Substitutions in a helical minibinder against a Halobellus HalX domain-containing protein

The binder covers a long, mostly helical surface of a HalX domain-containing protein from Halobellus. Methionine, valine, alanine and aromatic side chains make much of this surface nonpolar, while glutamines and acidic residues lie alongside them and a proline-containing loop extends it at one end.

Target sequence: MSEDGRPRVLAVDDEPNVAKAYAIYLKEAYDVETATDGESALAAVDDSIDVVLLDRRMPDLTGDEVLRRLRDRGYDGQVALITAVDPQLDVLELDCDLYLTKPVTKADLVDAVDQLVQVGQYDGRVREQFRLAQIRVAVEAGVDPSKLATSEEYDALLERLAELSEQTEAVAELMHEETFAAAFRDLPDPSGT

Starting binder sequence: SEMMKMYEERLEKTIIYVDWLADKLENMPDKNSPKYKFLASRYRLLRFFKFVLKFLIAVLKAQ

Computed backbone of the complex, before any changes:
């Protein structure tokens, strides 16, 4: 997190114009740095970077390998993969927090970074449940159902989500009508009062 | 489903308030005032609610 309390984002893409576009999209809410290759990304990431936006397909060092190395050295921040490649079963083995398929709009990117920043502040079980749920949605959208039906990794994901379902009920209780409505009490109507 | 619709409607409302509060807080000149602290507290709470609602929607879609 930066000195002014704004979350810090590293946008990694081997096409400099893409990395610049992400920085422009996010600059109103976040402090954004860019890197244009895997080695530069590895050098730039430390505990002060809250979110890494990572292209999977880069010429020297793939985003998958960058992610693996970051996790191996103990980087515990949030990582989104952003790629033109539709999700395959290999995504089930990646330790990313979010998977986005290019092209991404400004609104989609801002929403994704907002989610990642917020997830990073919560209990590890909630973080794991969120990660597995979004990975499940991504692979189900990109992978033929017959291939999913024979995947041991997909079966393990479903079992783990079932084990975590108890946490979903606890989280859902936070959205009881009275609790939800109370959060808006004494706030003016943004649409014009 | 009816539950999905409810979460999506609440998420839409929450997003509107979060975005409005973010802009308002950024433009307030006195970040130590009681008004700023109240709005900042609500901003943090509503960002948490935004996360919770997105989480619940994602879980329902995964079922």
């Amino acid at each position: 997190m930066s000195e002014d309390g704004r979350p810090r984002v590293l946008a990694v893409d081997d096409e400099p114009n893409v990395a610049k576009a992400y920085a422009i999209y996010l600059k109103e809410a976040y402090d954004v740095e860019t890197a244009t290759d895997g080695e530069s990304a590895l050098a730039a990431v430390d505990d002060s970077i809250d979110v890494v936006l990572l292209d999977r397909r880069m010429p020297d060092l793939t985003g998958d390998e960058v992610l693996r190395r970051l996790r191996d050295r103990g980087y515990d921040g949030q990582v989104a993969l952003i790629t033109a490649v539709d999700p395959q079963l290999d995504v089930l083995e990646l330790d990313c927090d979010l998977y986005l398929t290019k092209p991404v709009t400004k609104a989609d990117l801002v929403d994704a970074v907002d989610q990642l920043v917020q997830v990073g502040q919560y209990d590890g079980r909630v973080r794991e449940q969120f990660r597995l749920a979004q990975i499940r949605v991504a692979v189900e959208a990109g992978v033929d159902p017959s291939k999913l039906a024979t995947s041991e990794e997909y079966d393990a994901l479903l079992e783990r989500l079932a084990e975590l379902s108890e946490q979903t009920e606890a989280v859902a209780e936070l959205m009881h009508e009275e609790t939800f409505a109370a959060a808006f009490r004494d706030l003016p109507d943004p649409s014009g009062t | 489903s009816e539950m999905m619709k409810m979460y999506e409607e609440r998420l839409e409302k929450t997003i509107i308030y979060v975005d409005w509060l973010a802009d308002k807080l950024e433009n307030m000149p006195d970040k130590n005032s009681p008004k700023y602290k109240f709005l900042a507290s609500r901003y943090r709470l509503l960002r948490f609610f935004k996360f919770v609602l997105k989480f619940l929607i994602a879980v329902l879609k995964a079922q």

The binder has 63 residues and meets the target with two helices. Helix 1 lies against target F180, F184 and the loop from L187 to P190. Helix 2 runs from that loop past target M175, V171 and F130 to R136. All structures and binding changes here are computed predictions, not measurements. Each mutant is made from, and compared with, the best design so far, called the parent sequence.

The first mutant combines Y7L, R10N and L46I, and predicted binding is reduced. In the parent, R10 hydrogen-bonds to the backbone of target M175 and rests on F180, L46 touches target F184, and Y7 only grazes the surface. The mutant cannot be placed reliably, so its contacts are unknown, though asparagine may be too short to stand in for arginine.

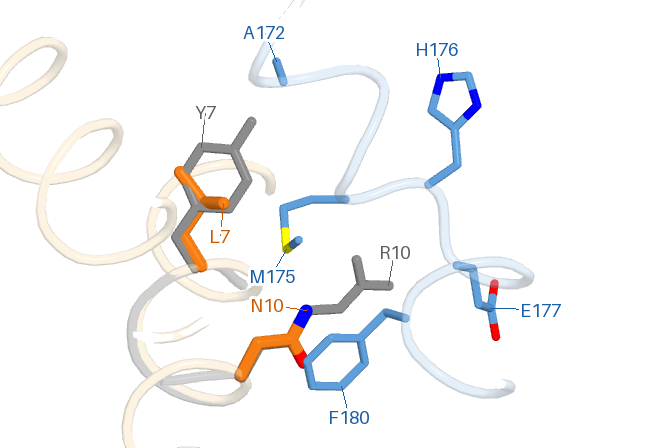
R10N and Y7L, overlaid on the parent's pose near target A172, M175 and F180, with old side chains gray, new ones orange and target residues blue. Only one of the repeated predictions is pictured each time, with dashes for its possible hydrogen bonds; the text follows the consensus of the predictions, so the two can differ.

With L53H and A58L, both in helix 2, computed binding goes up. A58 scarcely reaches target A133, whereas leucine fits against F130, A133, Q134 and V137. H53 keeps the contact with target M175 and adds F180. Elsewhere, binder R10 gains a salt bridge to target E177, and binder L56 leaves M175. Filling the space around position 58 is a plausible source of the gain, but either substitution could contribute. Both enter the parent sequence.

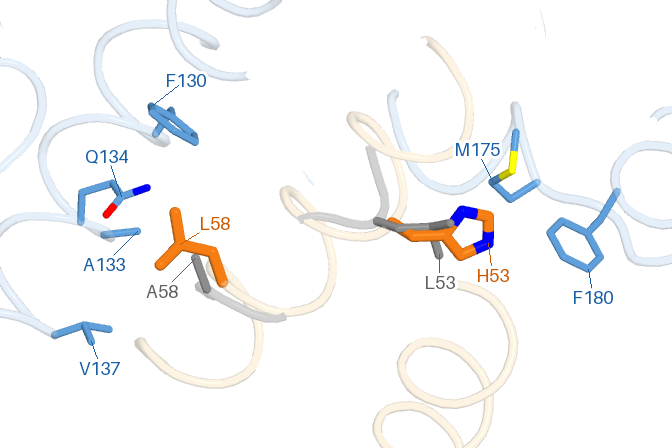
A58L and L53H beside target F130, A133, Q134, V137, M175 and F180.

The pair W20H and K54Q is predicted to be neutral. Histidine lies against target P188 and P190 as tryptophan does, and also touches D189. Q54 replaces a salt bridge to target D111 with a hydrogen bond and loses contact with Q115. Binder L21, K24 and F38 pick up contacts with the target loop, yet there is no net benefit and the parent stays.

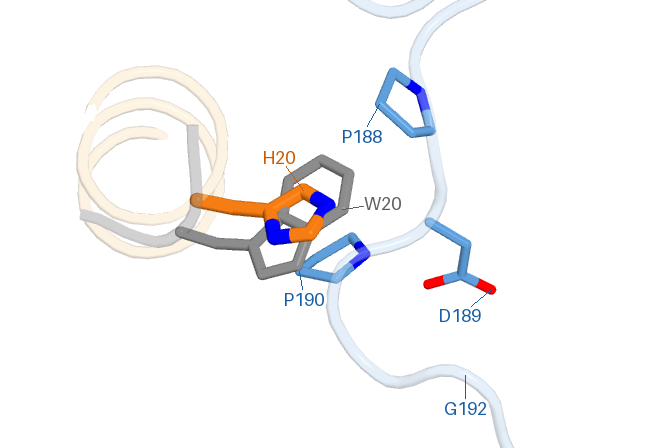
W20H at target P188, D189 and P190.

A mutant carrying R47N and K50H ranks lower. The parent's two basic side chains on helix 2 form salt bridges, R47 with target D114 and K50 with target D111. No dependable pose emerges for the mutant, but shorter, largely uncharged side chains probably suit this acidic patch less well.

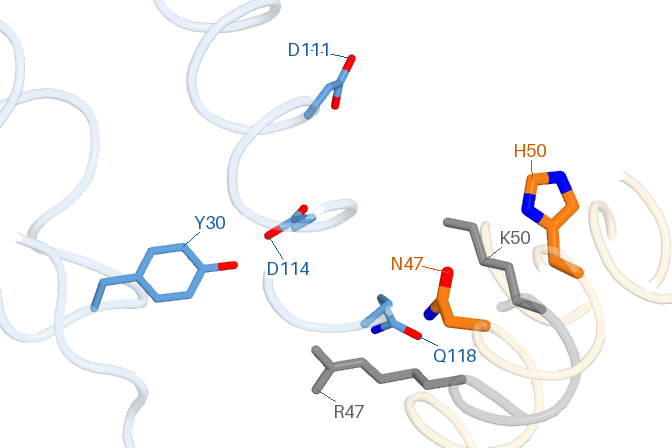
R47N and K50H near target D111, D114 and Q118.

When L39Y, F48E and K54Q are made together, predicted binding is greatly improved. Y39 settles against target L187, which leucine only brushes, and binder L21 now reaches it too. E48 trades the phenyl ring's contacts with target Y122 and L174 for a hydrogen bond to Y122. Q54 again hydrogen-bonds to target D111, this time keeping Q115. Since K54Q was earlier part of a neutral pair, the other two are likelier contributors, although neither is tested alone. All three are carried forward.

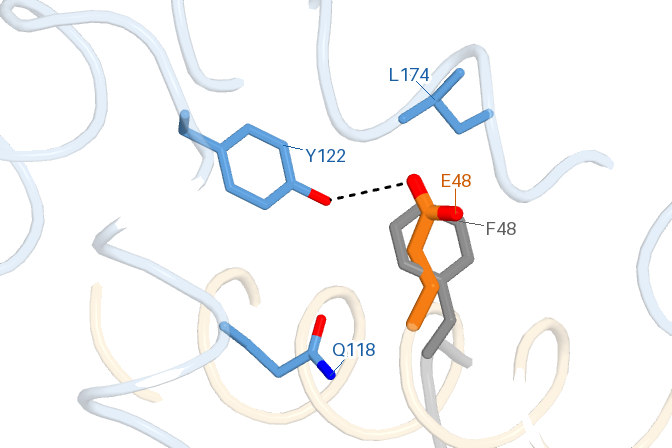
F48E with target Q118, Y122 and L174.

E48L with L58I is predicted to be strongly deleterious. Leucine at 48 cannot hydrogen-bond to target Y122 and hardly touches it. I58 meets the same target residues as L58, although binder A62 no longer rests against target R136. The lost polar contact may matter, as may placing a beta-branched residue, generally less favorable in a helix, at 58.

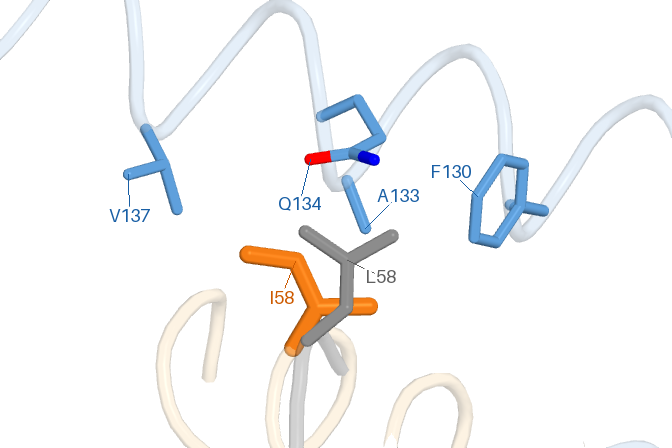
L58I against target F130, A133, Q134 and V137.

For R42F and F51M, computed binding goes down sharply, and no trustworthy arrangement of the complex results. In the parent, R42 hydrogen-bonds to the backbone of target A183 and R185, which a phenylalanine side chain cannot do. F51 sits among target Q118, V119, Y122 and F130, where flexible methionine may replace a flat ring poorly. Either loss could account for the drop.

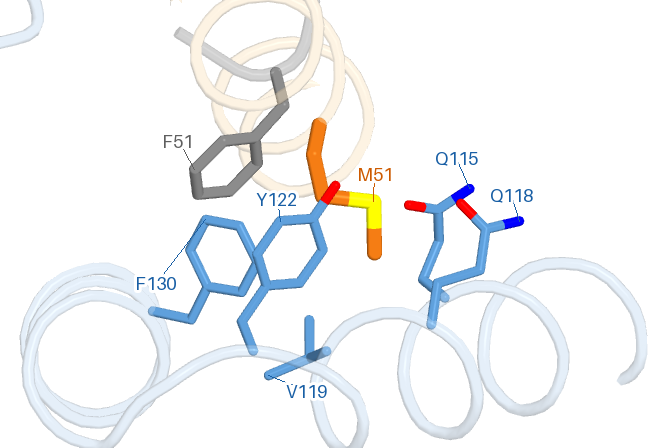
F51M among target Q115, Q118, V119, Y122 and F130.

R10Q and R47M replace an arginine on each helix, and the predicted effect is negative. Q10 still touches target F180 but loses the salt bridge to E177 and the hydrogen bond to the M175 backbone. M47 stays against target D114 without pairing with its charge. Both positions remain in contact, which suggests that the arginines offer more than bulk.

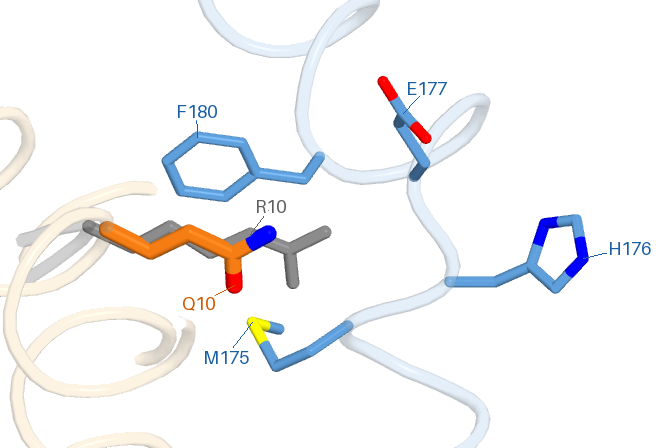
R10Q near target M175, E177 and F180.

The triple mutant R42G, F55L and L56Y ranks far lower. Glycine removes the side chain that bonds to the target backbone and may loosen helix 2. The parent's F55 covers target V126, Q129, F130 and V171, while L56 meets V171 and A172, so shrinking one and enlarging the other could spoil the fit. The modelled placement is too uncertain to distinguish these explanations.

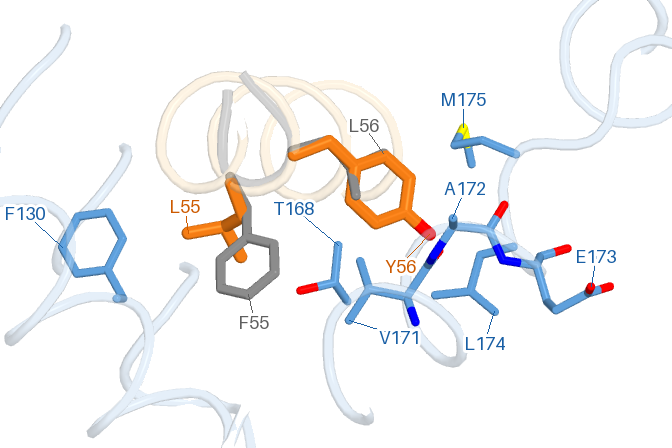
F55L and L56Y, overlaid on the parent's pose near target F130, T168, V171 and A172.

V52I together with V59T is predicted to be beneficial. Isoleucine brings an extra carbon to the same target residues, V171 and M175. Threonine, similar in shape to valine, retains target Q129 and T168 and adds a hydrogen bond to T168. Binder L56 and L60 also reach T168, while L58 loses target V137 and A62 loses its packing against R136. Snugger filling and the new hydroxyl may both help, and this mutant becomes the parent sequence.

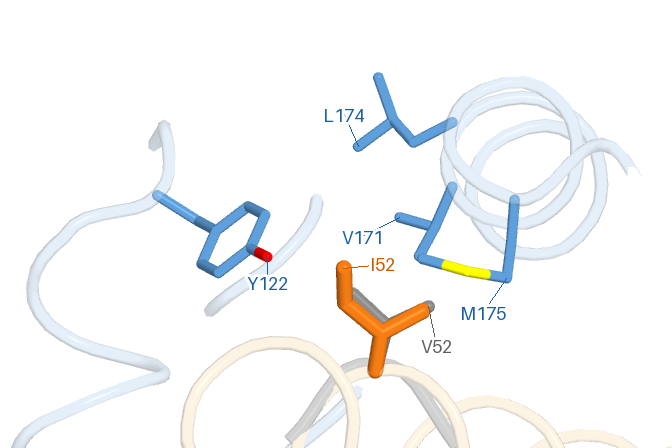
V52I beside target Y122, V171, L174 and M175.

With Y7N, L21Y and F55Y, predicted binding is greatly reduced. N7 has no consistent contact where tyrosine had a marginal one. Y55 keeps its target neighbors and even adds a hydrogen bond to Q129. Y21 stays on target L187, but binder F38 and Y39 both lose that residue, and F38 also leaves D186. The larger side chain at 21 may crowd them away, though a cost from the other substitutions cannot be excluded.

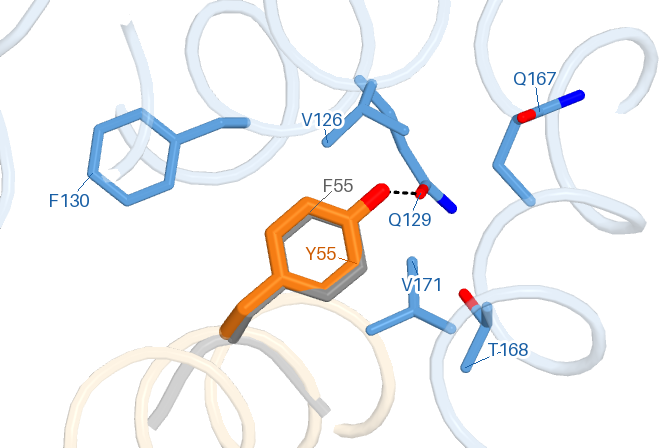
F55Y among target V126, Q129, F130 and V171.

Combining L21T, F38L and F49M has a strongly negative predicted effect. The smaller T21 and L38 only skim the target loop at D186 and L187, where their predecessors are well seated. M49 keeps target M175, F180 and A183 and exchanges T179 for F184, while binder R42 stops packing against A183. Thinner coverage of the loop is a likely cause, perhaps compounded by losing the ring at 49.

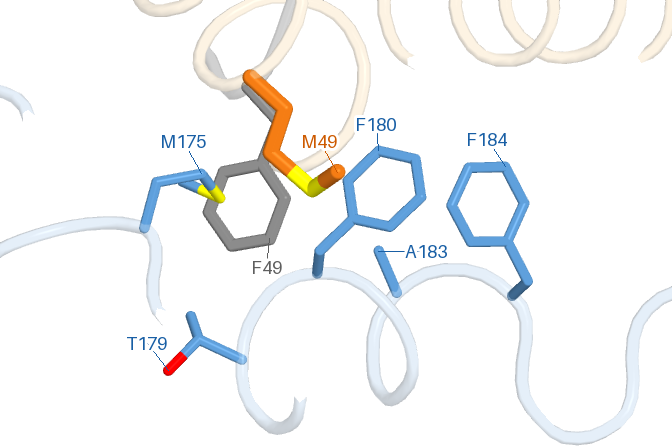
F49M with target M175, T179, F180, A183 and F184.

After L46A, F49A and T59E, computed binding goes down steeply. A46 still touches target F184, but A49 keeps none of the ring's contacts with M175, T179, F180 and A183. Binder R42 also loses its hold on target A183, and E59 hydrogen-bonds to target Q129 instead of T168. A gap at 49, in the middle of the interface, is the most apparent explanation, though it is not isolated.

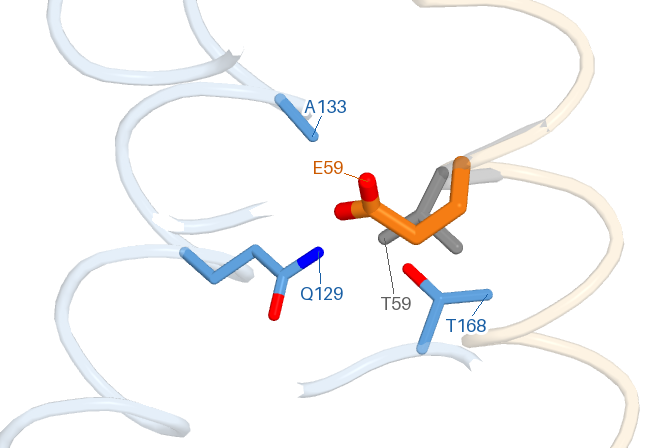
T59E near target Q129, A133 and T168.

The mutant with K13M and Q54K ranks lower than the parent. M13 keeps target F184 and adds F180, while K54 restores the salt bridge to target D111 in place of a hydrogen bond. These contacts look favorable and do not explain the result.

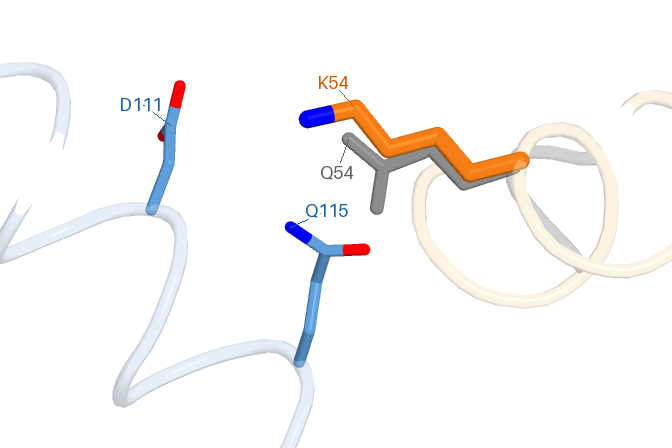
Q54K beside target D111 and Q115.

R10M, I16G and L58F are together predicted to be highly deleterious, and the binder's position becomes uncertain. Methionine cannot reproduce the polar bonds of R10 to target M175 and E177. Glycine removes the side chain resting on target P190 and may destabilize helix 1. Phenylalanine could also be too large for the space L58 occupies by target F130, A133 and Q134.

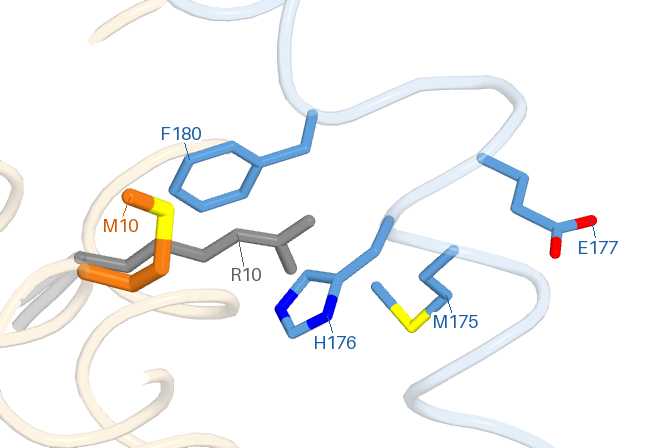
R10M near target M175, E177 and F180.

For T14S with L45F, predicted binding is much reduced. Position 14 makes only glancing contact before and after. F45 keeps target A183 and adds T179, but binder F49 loses both, and H53 loses target F180. The new ring appears to compete with F49 for the same surface, although serine might also weaken helix 1.

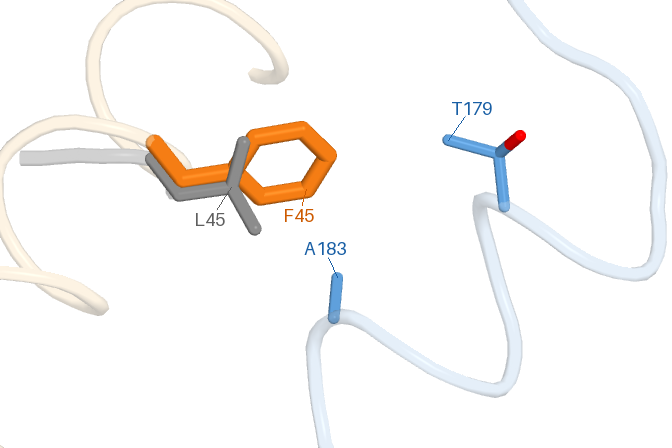
L45F against target T179 and A183.

The best design is therefore the parent sequence carrying L39Y, F48E, V52I, L53H, K54Q, A58L and V59T, all in helix 2. It ranks far higher than the starting binder, and its interface is predicted with confidence.

Final binder sequence: SEMMKMYEERLEKTIIYVDWLADKLENMPDKNSPKYKFYASRYRLLREFKFIHQFLILTLKAQ

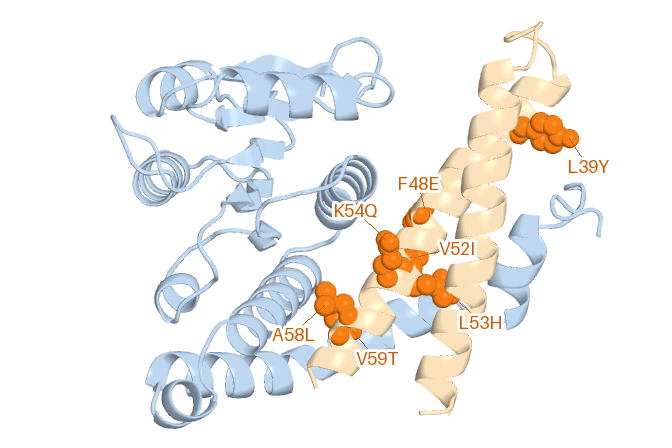
The whole final complex, with the target pale blue, the binder pale orange and side chains that differ from the start as orange spheres.

The predictions favor a binder with a closely fitted, largely nonpolar face on helix 2. Phenylalanines at 49, 51 and 55 cover the target around F180, Y122 and F130, medium-sized aliphatic residues at 52 and 56 meet target V171, and leucine at 58 fills the space by target A133. Histidine at 53 spans target M175 and F180. The target loop around L187 is best covered by binder Y17, L21, F38 and Y39, while position 20 appears to tolerate a smaller ring.

Around that face, the favored polar residues each have a partner: arginine at 10 for target E177 and the M175 backbone, arginine at 42 for the backbone of target A183 and R185, and basic residues at 47 and 50 for target D114 and D111. Glutamine at 54 and threonine at 59 hydrogen-bond to target D111 and T168. Glutamate at 48 also belongs to the higher-ranking designs, though its bond to target Y122 is not among the final design's contacts.

Because every mutant combines substitutions, these preferences for single positions remain inferences. On that footing, the predictions argue against removing the basic residues at 10, 42, 47 and 50, shrinking the interface phenylalanines, or adding bulk at 21 and 45, where a larger side chain may cost its neighbors their contacts.